The binder covered a patch of strands and neighbouring loops on a WYL domain-containing protein from Alphaproteobacteria, where charged and polar side chains lay beside hydrophobic ones.

Target: MPSVTFEAFRQAIVSKKQIVCTYHGLIREVCPHTLGYNQAGGEQALVFQFAGQSSKGLPPGGEWRCLDLSQVNSVSARDGQWHTAPNHSLPQTCVARVTAEVSH

Starting nanobody, numbered sequentially along the chain: QVKLEESGGGSVQTGGSLRLTCAASGRTGSINAMGWFRQAPGKEREFVSGIILKDGSTGYADSVKGRFTISRDNAKNTVDLQMNSLKPEDTAIYYCAAGNPYFRNFDEDEFDYWGQGTQVTVSS

Modelled complex:
């Protein structure tokens, strides 16, 4: 059965909501784009982090992150501007078996 | 879970070489990259080298380019760090790390699993 976190990310993708969560002890403000499973069957999401914390600092406009959802905590969804990278240049390899993907 | 075990650390003189190995076990299909970080006494942990397991693409810190080479063996679930032309400033605890960085973004906070560390000491 999918975790509570997985379902929260799925709903955020469907409704294009922002997610605020803690990942590796850092607060992340993200727009989830792709959800599914990695090759080991673990829950994984490709997200665009537009704000929050990063160990090296977040570039202007944000950065793509690959999240192992088993290590995501304190998940909340909220309305807000949808953030993405309009010039996204690379195919994602984060999610092996995709179950949800943001439209557009 | 993924468990990481480092080996190959030790003491060498300036100009010497060492080869570190990191073996991954457990749910290794849950990671897409492995790499090495190091921490010298009184300093913050810094990136050394990383490799994307699927396509073999690599990244290196500027301070080690041309001297260190990372390689992988996907059949054994290992990565090696060949360290040549070692300098006293390379003295540190070297940590193996594994995780899911997007593309070649080997930022420390992209790694989920960490080894215990292995000491490398380079004397003058």
């Amino acid at each position: 059965m999918p975790s509570v976190t997985f379902e929260a990310f799925r709903q955020a993708i469907v409704s294009k909501k922002q997610i605020v969560c803690t990942y590796h002890g850092l607060i992340r403000e993200v727009c989830p784009h792709t959800l599914g499973y990695n090759q080991a069957g673990g829950e994984q999401a490709l997200v665009f982090q537009f704000a929050g914390q990063s160990s090296k600092g977040l570039p202007p406009g944000g950065e793509w992150r690959c999240l192992d959802l088993s290590q995501v905590n304190s998940v909340s969804a909220r309305d807000g501007q949808w953030h993405t990278a309009p010039n996204h240049s690379l195919p994602q390899t984060c999610v092996a078996r995709v179950t949800a993907e943001v439209s557009h | 879970q993924v468990k990481l075990e480092e080996s190959g650390g030790g003491s060498v003189q300036t100009g010497g070489s060492l080869r570190l190995t990191c073996a991954a076990s457990g749910r290794t299909g849950s990671i897409n990259a492995m790499g090495w970080f190091r921490q010298a006494p009184g300093k913050e942990r810094e990136f050394v080298s990383g490799i994307i397991l699927k396509d073999g693409s690599t990244g290196y810190a500027d301070s080690v380019k041309g001297r260190f080479t990372i390689s992988r063996d996907n059949a054994k679930n290992t990565v090696d760090l060949q360290m040549n032309s070692l300098k006293p400033e390379d003295t540190a605890i070297y940590y193996c790390a594994a995780g899911n960085p997007y593309f070649r973004n080997f930022d420390e906070d992209e790694f989920d699993y960490w080894g215990q560390g292995t000491q490398v000491t380079v004397s003058s």

All structures were predicted, and all changes in binding were computed from them rather than measured.

The first candidate was Y102V/N105D/E108R, in the binder's CDR3. Y102 had rested against target L46, W64 and Q92, N105 had hydrogen-bonded to target E63, and E108 had grazed target S55. Predicted affinity was lower than for the starting design, which remained the parent. The complex could not be modelled reliably, but valine may have left a gap, and aspartate may have repelled E63.

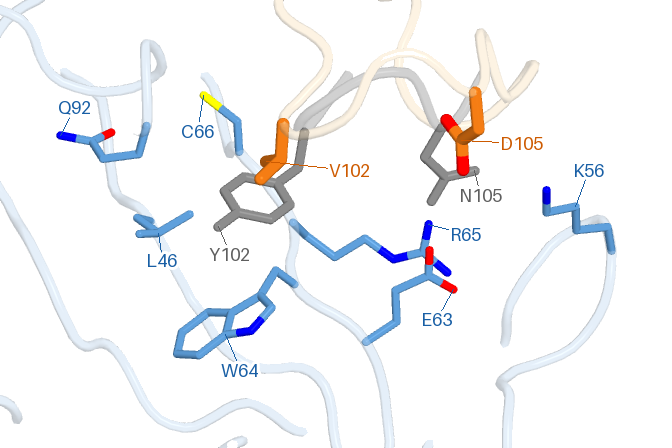
Y102V/N105D near target L46, E63 and W64, with old side chains gray, new ones orange and target residues blue. Only one of the repeated predictions is pictured each time, with dashes for its possible hydrogen bonds; the text goes by what most predictions agree on, which may be fewer bonds.

F103I/D109K/D112F also altered CDR3. F103 had contacted target L90, D109 had formed salt bridges with target R28 and R65, and D112 had hydrogen-bonded to target Y23, H24 and Q71. The combination was expected to hurt. Its placement was uncertain, though a lysine facing two arginines was a plausible liability.

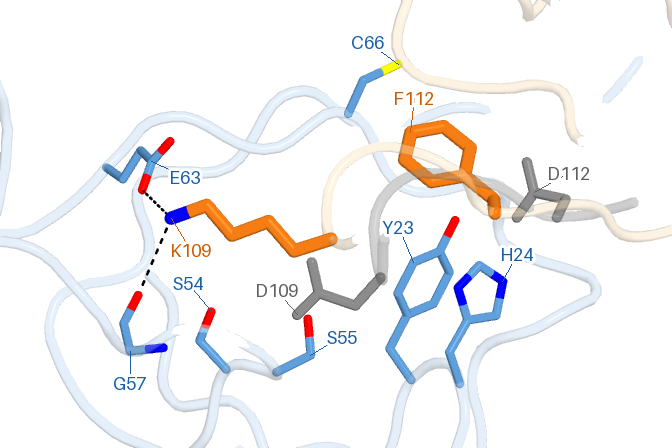
D109K/D112F near target Y23, H24 and S55.

G29A/Y102W/N105R enlarged CDR1's G29, whose backbone had bonded to that of target A40, along with the residues facing target W64 and E63. By the model, binding became less likely. No dependable geometry emerged, so crowding was only a possible explanation.

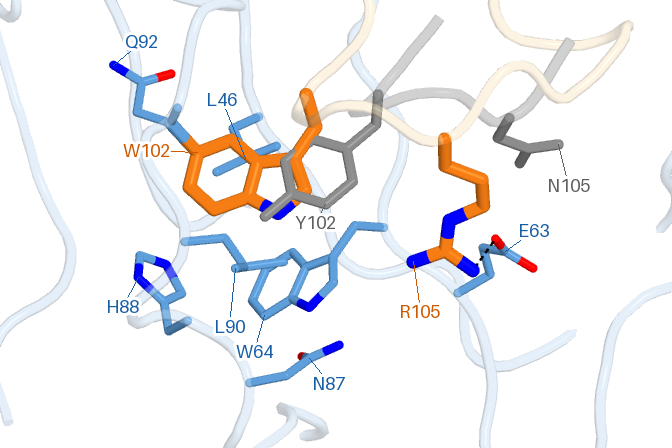
Y102W/N105R near target L46, E63 and W64.

In R27W/E110L, the CDR1 arginine had hydrogen-bonded to the backbone of target A40, and the CDR3 glutamate had paired with target R65. Predicted affinity fell. The new contacts were unresolved, but leucine could not have kept that salt bridge.

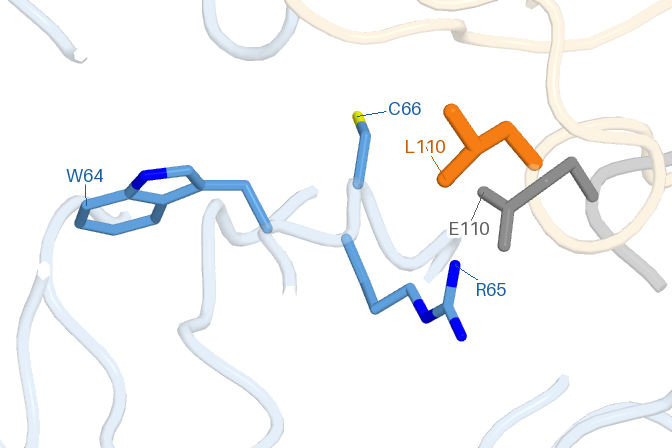
E110L near target W64, R65 and C66.

G29L/F103G/N105R replaced residues that had met target A40, L90 and E63, respectively. Predicted affinity was about level, and the parent was kept. L29 lay against target Q39 and A40, R105 formed a salt bridge with E63, and G103 hardly reached L90. Binder D107 also lost its hydrogen bond to target S55, so gains and losses may have cancelled.

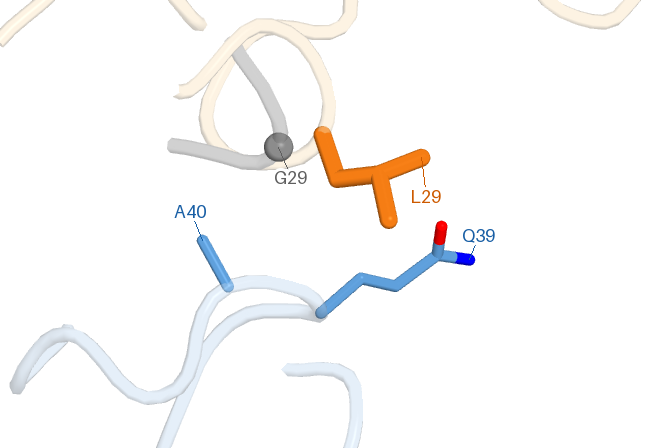
G29L beside target Q39 and A40.

N100G/F103Q changed the CDR3 residues lying against target C66 and L90. The modelled interface deteriorated. The binder's position was unclear; glycine may have both removed a contact and loosened the loop.

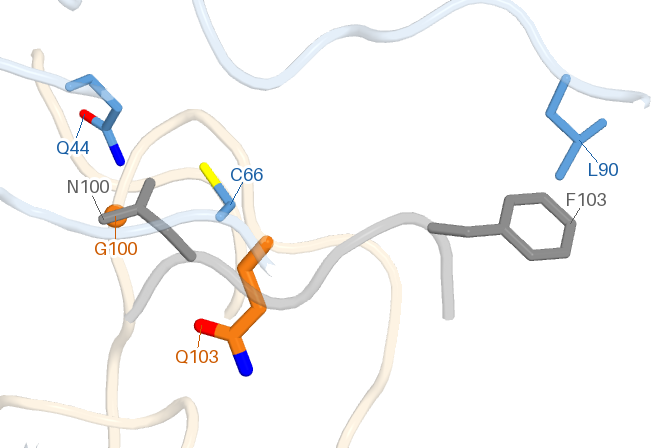
N100G/F103Q overlaid on the parent's pose, near target Q44, C66 and L90.

S30E/F103P/N105I involved CDR1's S30, which had skimmed target N38, A40 and Q44, and the partners of target L90 and E63. This candidate was less likely to bind, by the model, and lacked a trustworthy pose. Proline may have distorted CDR3, while the isoleucine side chain could not hydrogen-bond to E63.

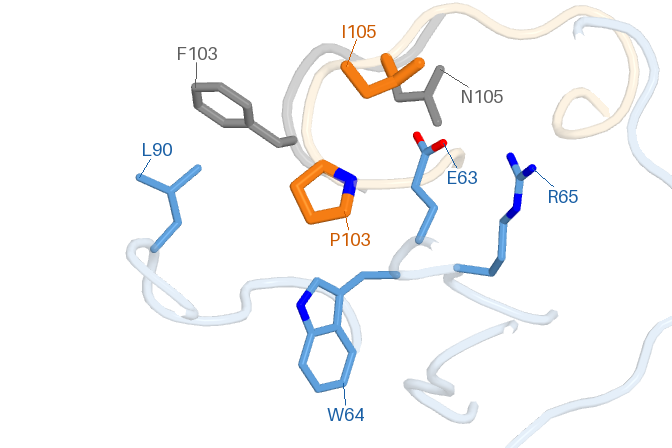
F103P/N105I overlaid on the parent's pose, near target E63, W64 and L90.

F103H/E110D changed the ring against target L90 and shortened an acid paired with target R65. Predicted affinity was far higher, and this became the parent. D110 kept the salt bridge despite lying near the like-charged target E63, H103 brushed target T93, and binder Y102 gained contact with target C94. The shorter acid or more polar ring may have let CDR3 settle better, but their effects were not separated.

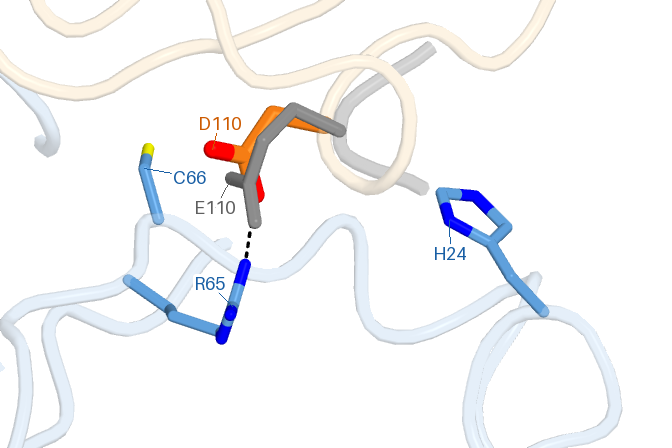
E110D near target H24, R65 and C66.

S30P/Y102F/N105D followed. S30 had lightly touched target N38 and A40, Y102 had sat among target L46, W64, Q92 and C94, and N105 had bonded to target E63. The set was expected to hurt badly. Without a reliable structure, the suspects included a constrained CDR1 backbone and an acid beside E63.

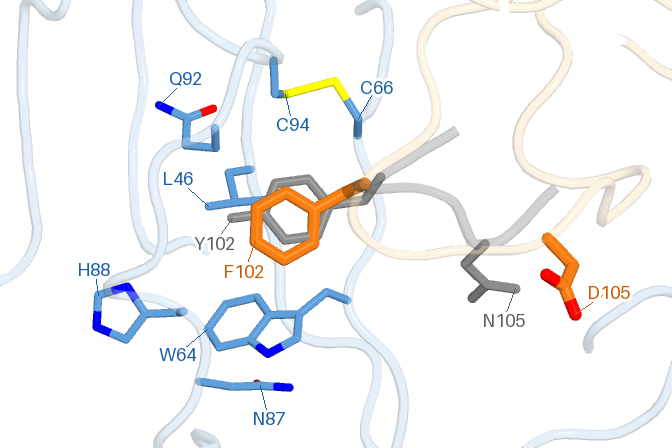
Y102F/N105D near target L46, W64 and C94.

Y102L/Y113L replaced that same tyrosine and another in CDR3, at the fringe of target D68 and Q71. Predicted affinity dropped steeply. The binder could not be placed with confidence, and the cost could not be assigned to either leucine.

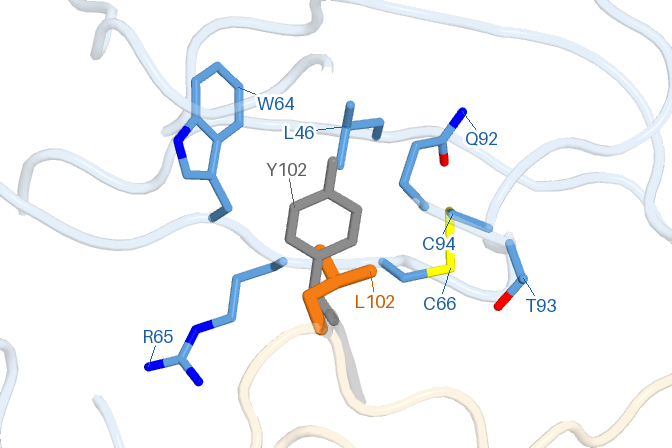
Y102L near target L46, W64 and Q92.

I52N/K54V/D107N changed two CDR2 residues without stable target contacts, plus a CDR3 aspartate that had paired with target R65 while lying close to target E63. The modelled interface improved, and all three substitutions were carried forward. N107 hydrogen-bonded to E63, and binder D110 no longer sat near that acid. Binder V54, D55 and H103 gathered against target T93, which N52 just reached, and H103 bonded to the backbone of target P91. Relieved repulsion and added CDR2 contact probably outweighed the lost salt bridge.

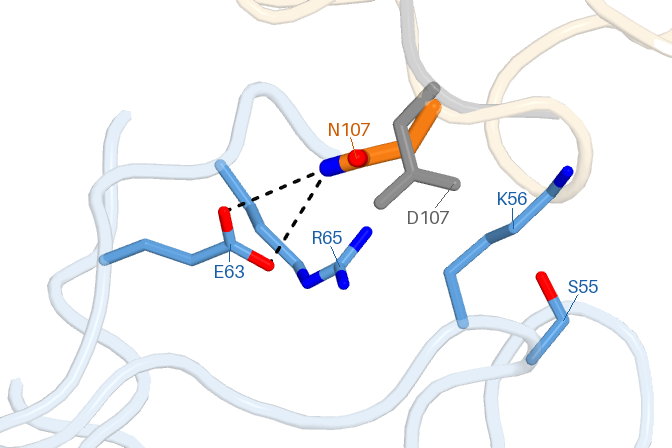
D107N near target E63 and R65.

G29V/D55E/Y102W added bulk in each CDR. G29 had made backbone bonds with target Q39 and A40, D55 had leaned on target T93, and Y102 had occupied the patch around target W64. The model made binding much less likely and gave no firm pose. Both candidates carrying W102 had fared poorly, suggesting an oversized ring, although neither isolated it.

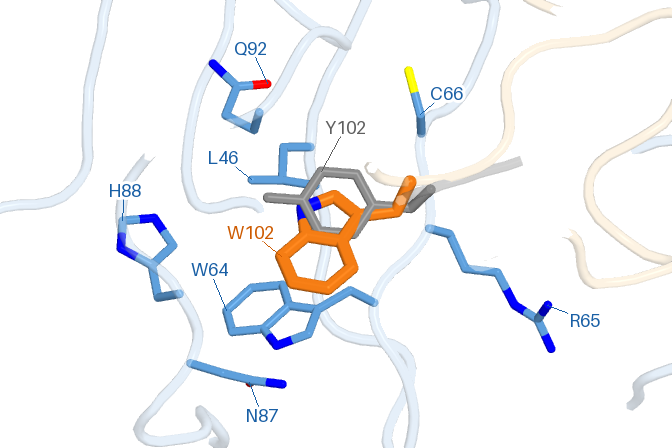
Y102W near target L46, W64 and Q92.

In N32Y/E108Y/D109S, CDR1's N32 had grazed target Q44, C66, T93 and C94, and E108 had grazed target K56. D109 had engaged target H24, L26, R28, S55 and R65. Predicted affinity was much lower. The arrangement was uncertain, but losing the aspartate's salt bridges seemed a likely contributor.

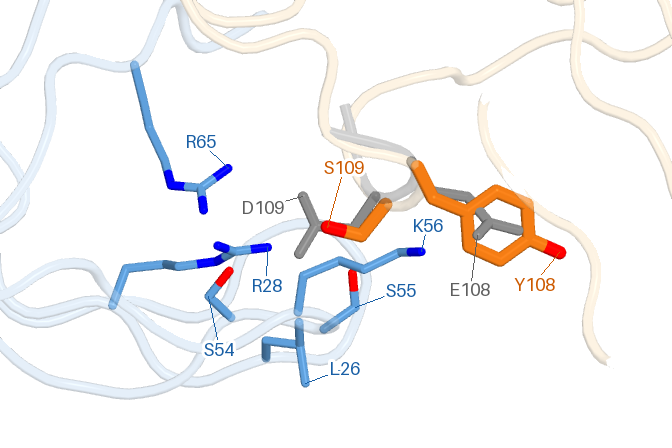
E108Y/D109S overlaid on the parent's pose, near target R28, K56 and R65.

R27L/D55E/N100E altered the partners of target A40 and T93, and an asparagine that had bonded to target Q44 while touching C66. The modelled interface deteriorated sharply, leaving no credible contacts to inspect. E100 may have brought negative charge too near target D68.

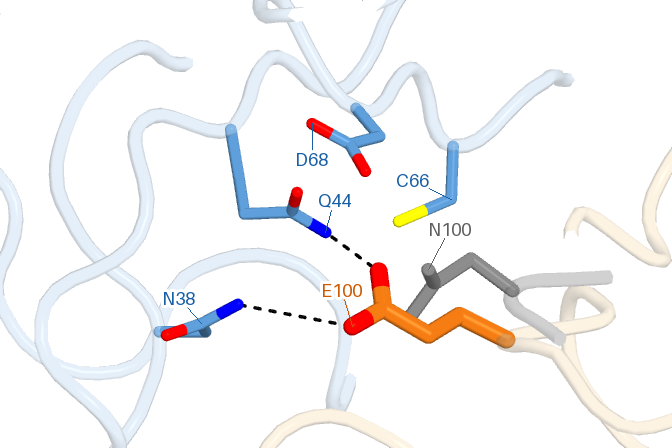
N100E near target Q44, C66 and D68.

G29S/N105E/D110E changed the glycine at target Q39 and A40, an asparagine now only skirting target E63 and W64, and an aspartate paired with target R65. These were expected to hurt considerably, and the pose was doubtful. Like aspartate earlier, E105 may have repelled E63; restoring E110 may also have undone some of the earlier gain.

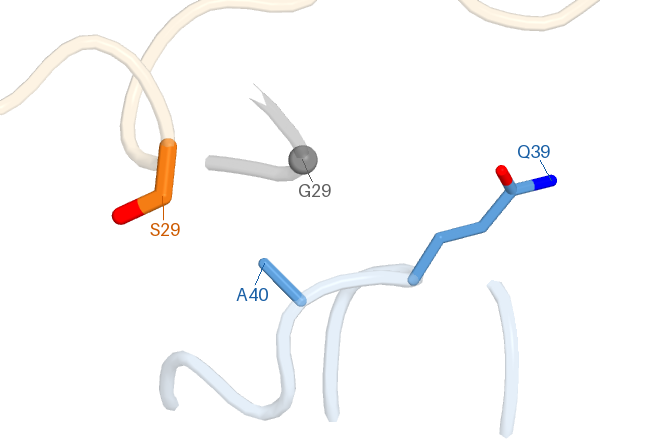
G29S beside target Q39 and A40.

S30N/N100S/D109S replaced a serine at the edge of target N38, A40 and Q44, the partner of target Q44 and C66, and the acid between target R28 and R65. Binding was far less likely, by the model. No reliable complex emerged, but the result again fitted a need for negative charge at binder position 109.

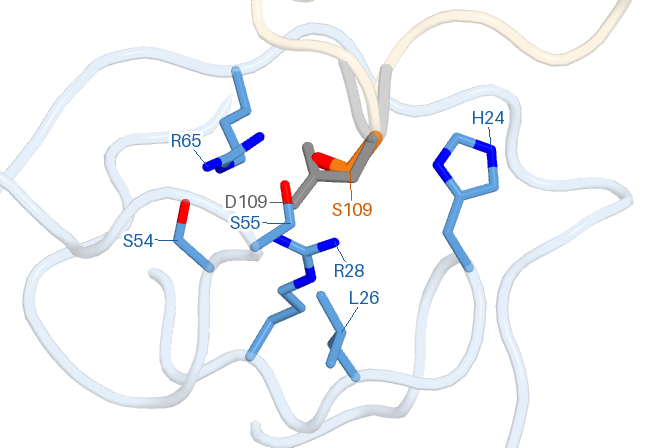
D109S overlaid on the parent's pose, near target R28, S55 and R65.

Y102T/F106W/D112H lay within CDR3. Y102 had contacted target L46, W64, R65, Q92 and C94, F106 had lacked a consistent target partner, and D112 had hydrogen-bonded to target H24 and Q71. Predicted affinity was higher, making this the parent. T102 hydrogen-bonded to the backbone of W64 and nestled against target R65 and C66, H112 lay against target Y23 and H24, and W106 still made no lasting contact. In CDR1, bonds to target Q39 and A40 gave way to new ones: R27 formed a salt bridge with target D68 and a hydrogen bond with S70, and G29's backbone bonded to target N38. Threonine's short, hydroxyl-bearing side chain may have suited the strand backbone in a way valine could not, though no substitution could be credited alone.

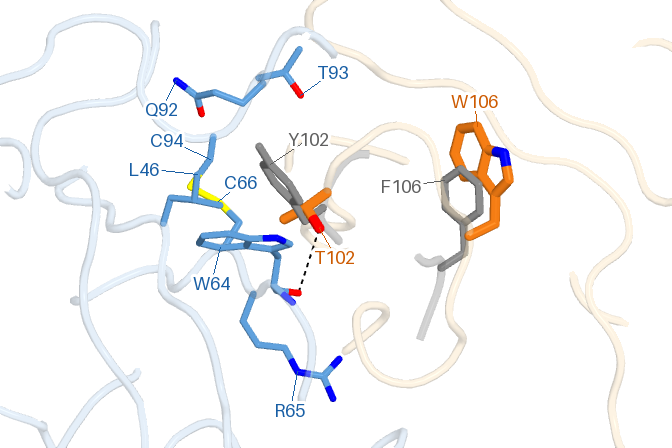
Y102T/F106W near target W64, R65 and C66.

That candidate was the best overall. It carried I52N/K54V/Y102T/F103H/F106W/D107N/E110D/D112H, and its predicted affinity was far above that of the starting design.

Final sequence: QVKLEESGGGSVQTGGSLRLTCAASGRTGSINAMGWFRQAPGKEREFVSGINLVDGSTGYADSVKGRFTISRDNAKNTVDLQMNSLKPEDTAIYYCAAGNPTHRNWNEDDFHYWGQGTQVTVSS

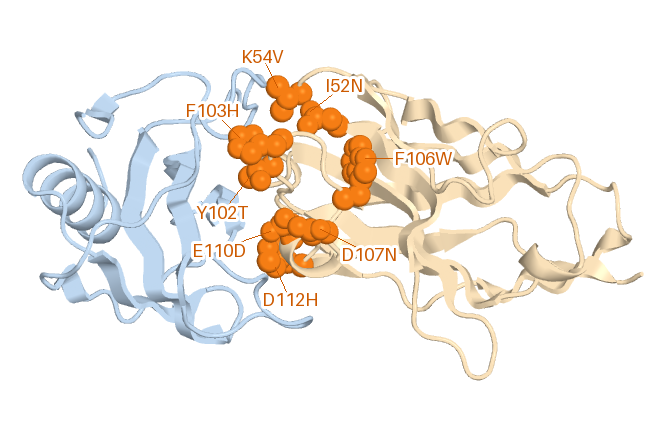
The final complex, with the target pale blue, the binder pale orange and side chains differing from the start as orange spheres.

The predictions favored an interface carried by CDR3, with acids placed selectively. Binder D109 and D110 paired with target R65, and D109 also hydrogen-bonded into the target's S54–K56 loop. Beside target E63, neutral hydrogen-bond donors suited binder positions 105 and 107. Around this core, the favored design set N100 against target C66, a small hydroxyl-bearing T102 at the W64 backbone, and histidine rings at 103 and 112 against target W64 and Y23/H24, respectively. CDR2's N52, V54 and D55 surrounded target T93, while CDR1's positive R27 complemented target D68.

The predictions disfavored candidates that removed the acid at binder position 109, put an acid at 105, or replaced R27 or N100, as well as those with valine, leucine, phenylalanine or tryptophan at 102. Because every candidate combined substitutions, these preferences remained inferences about individual positions.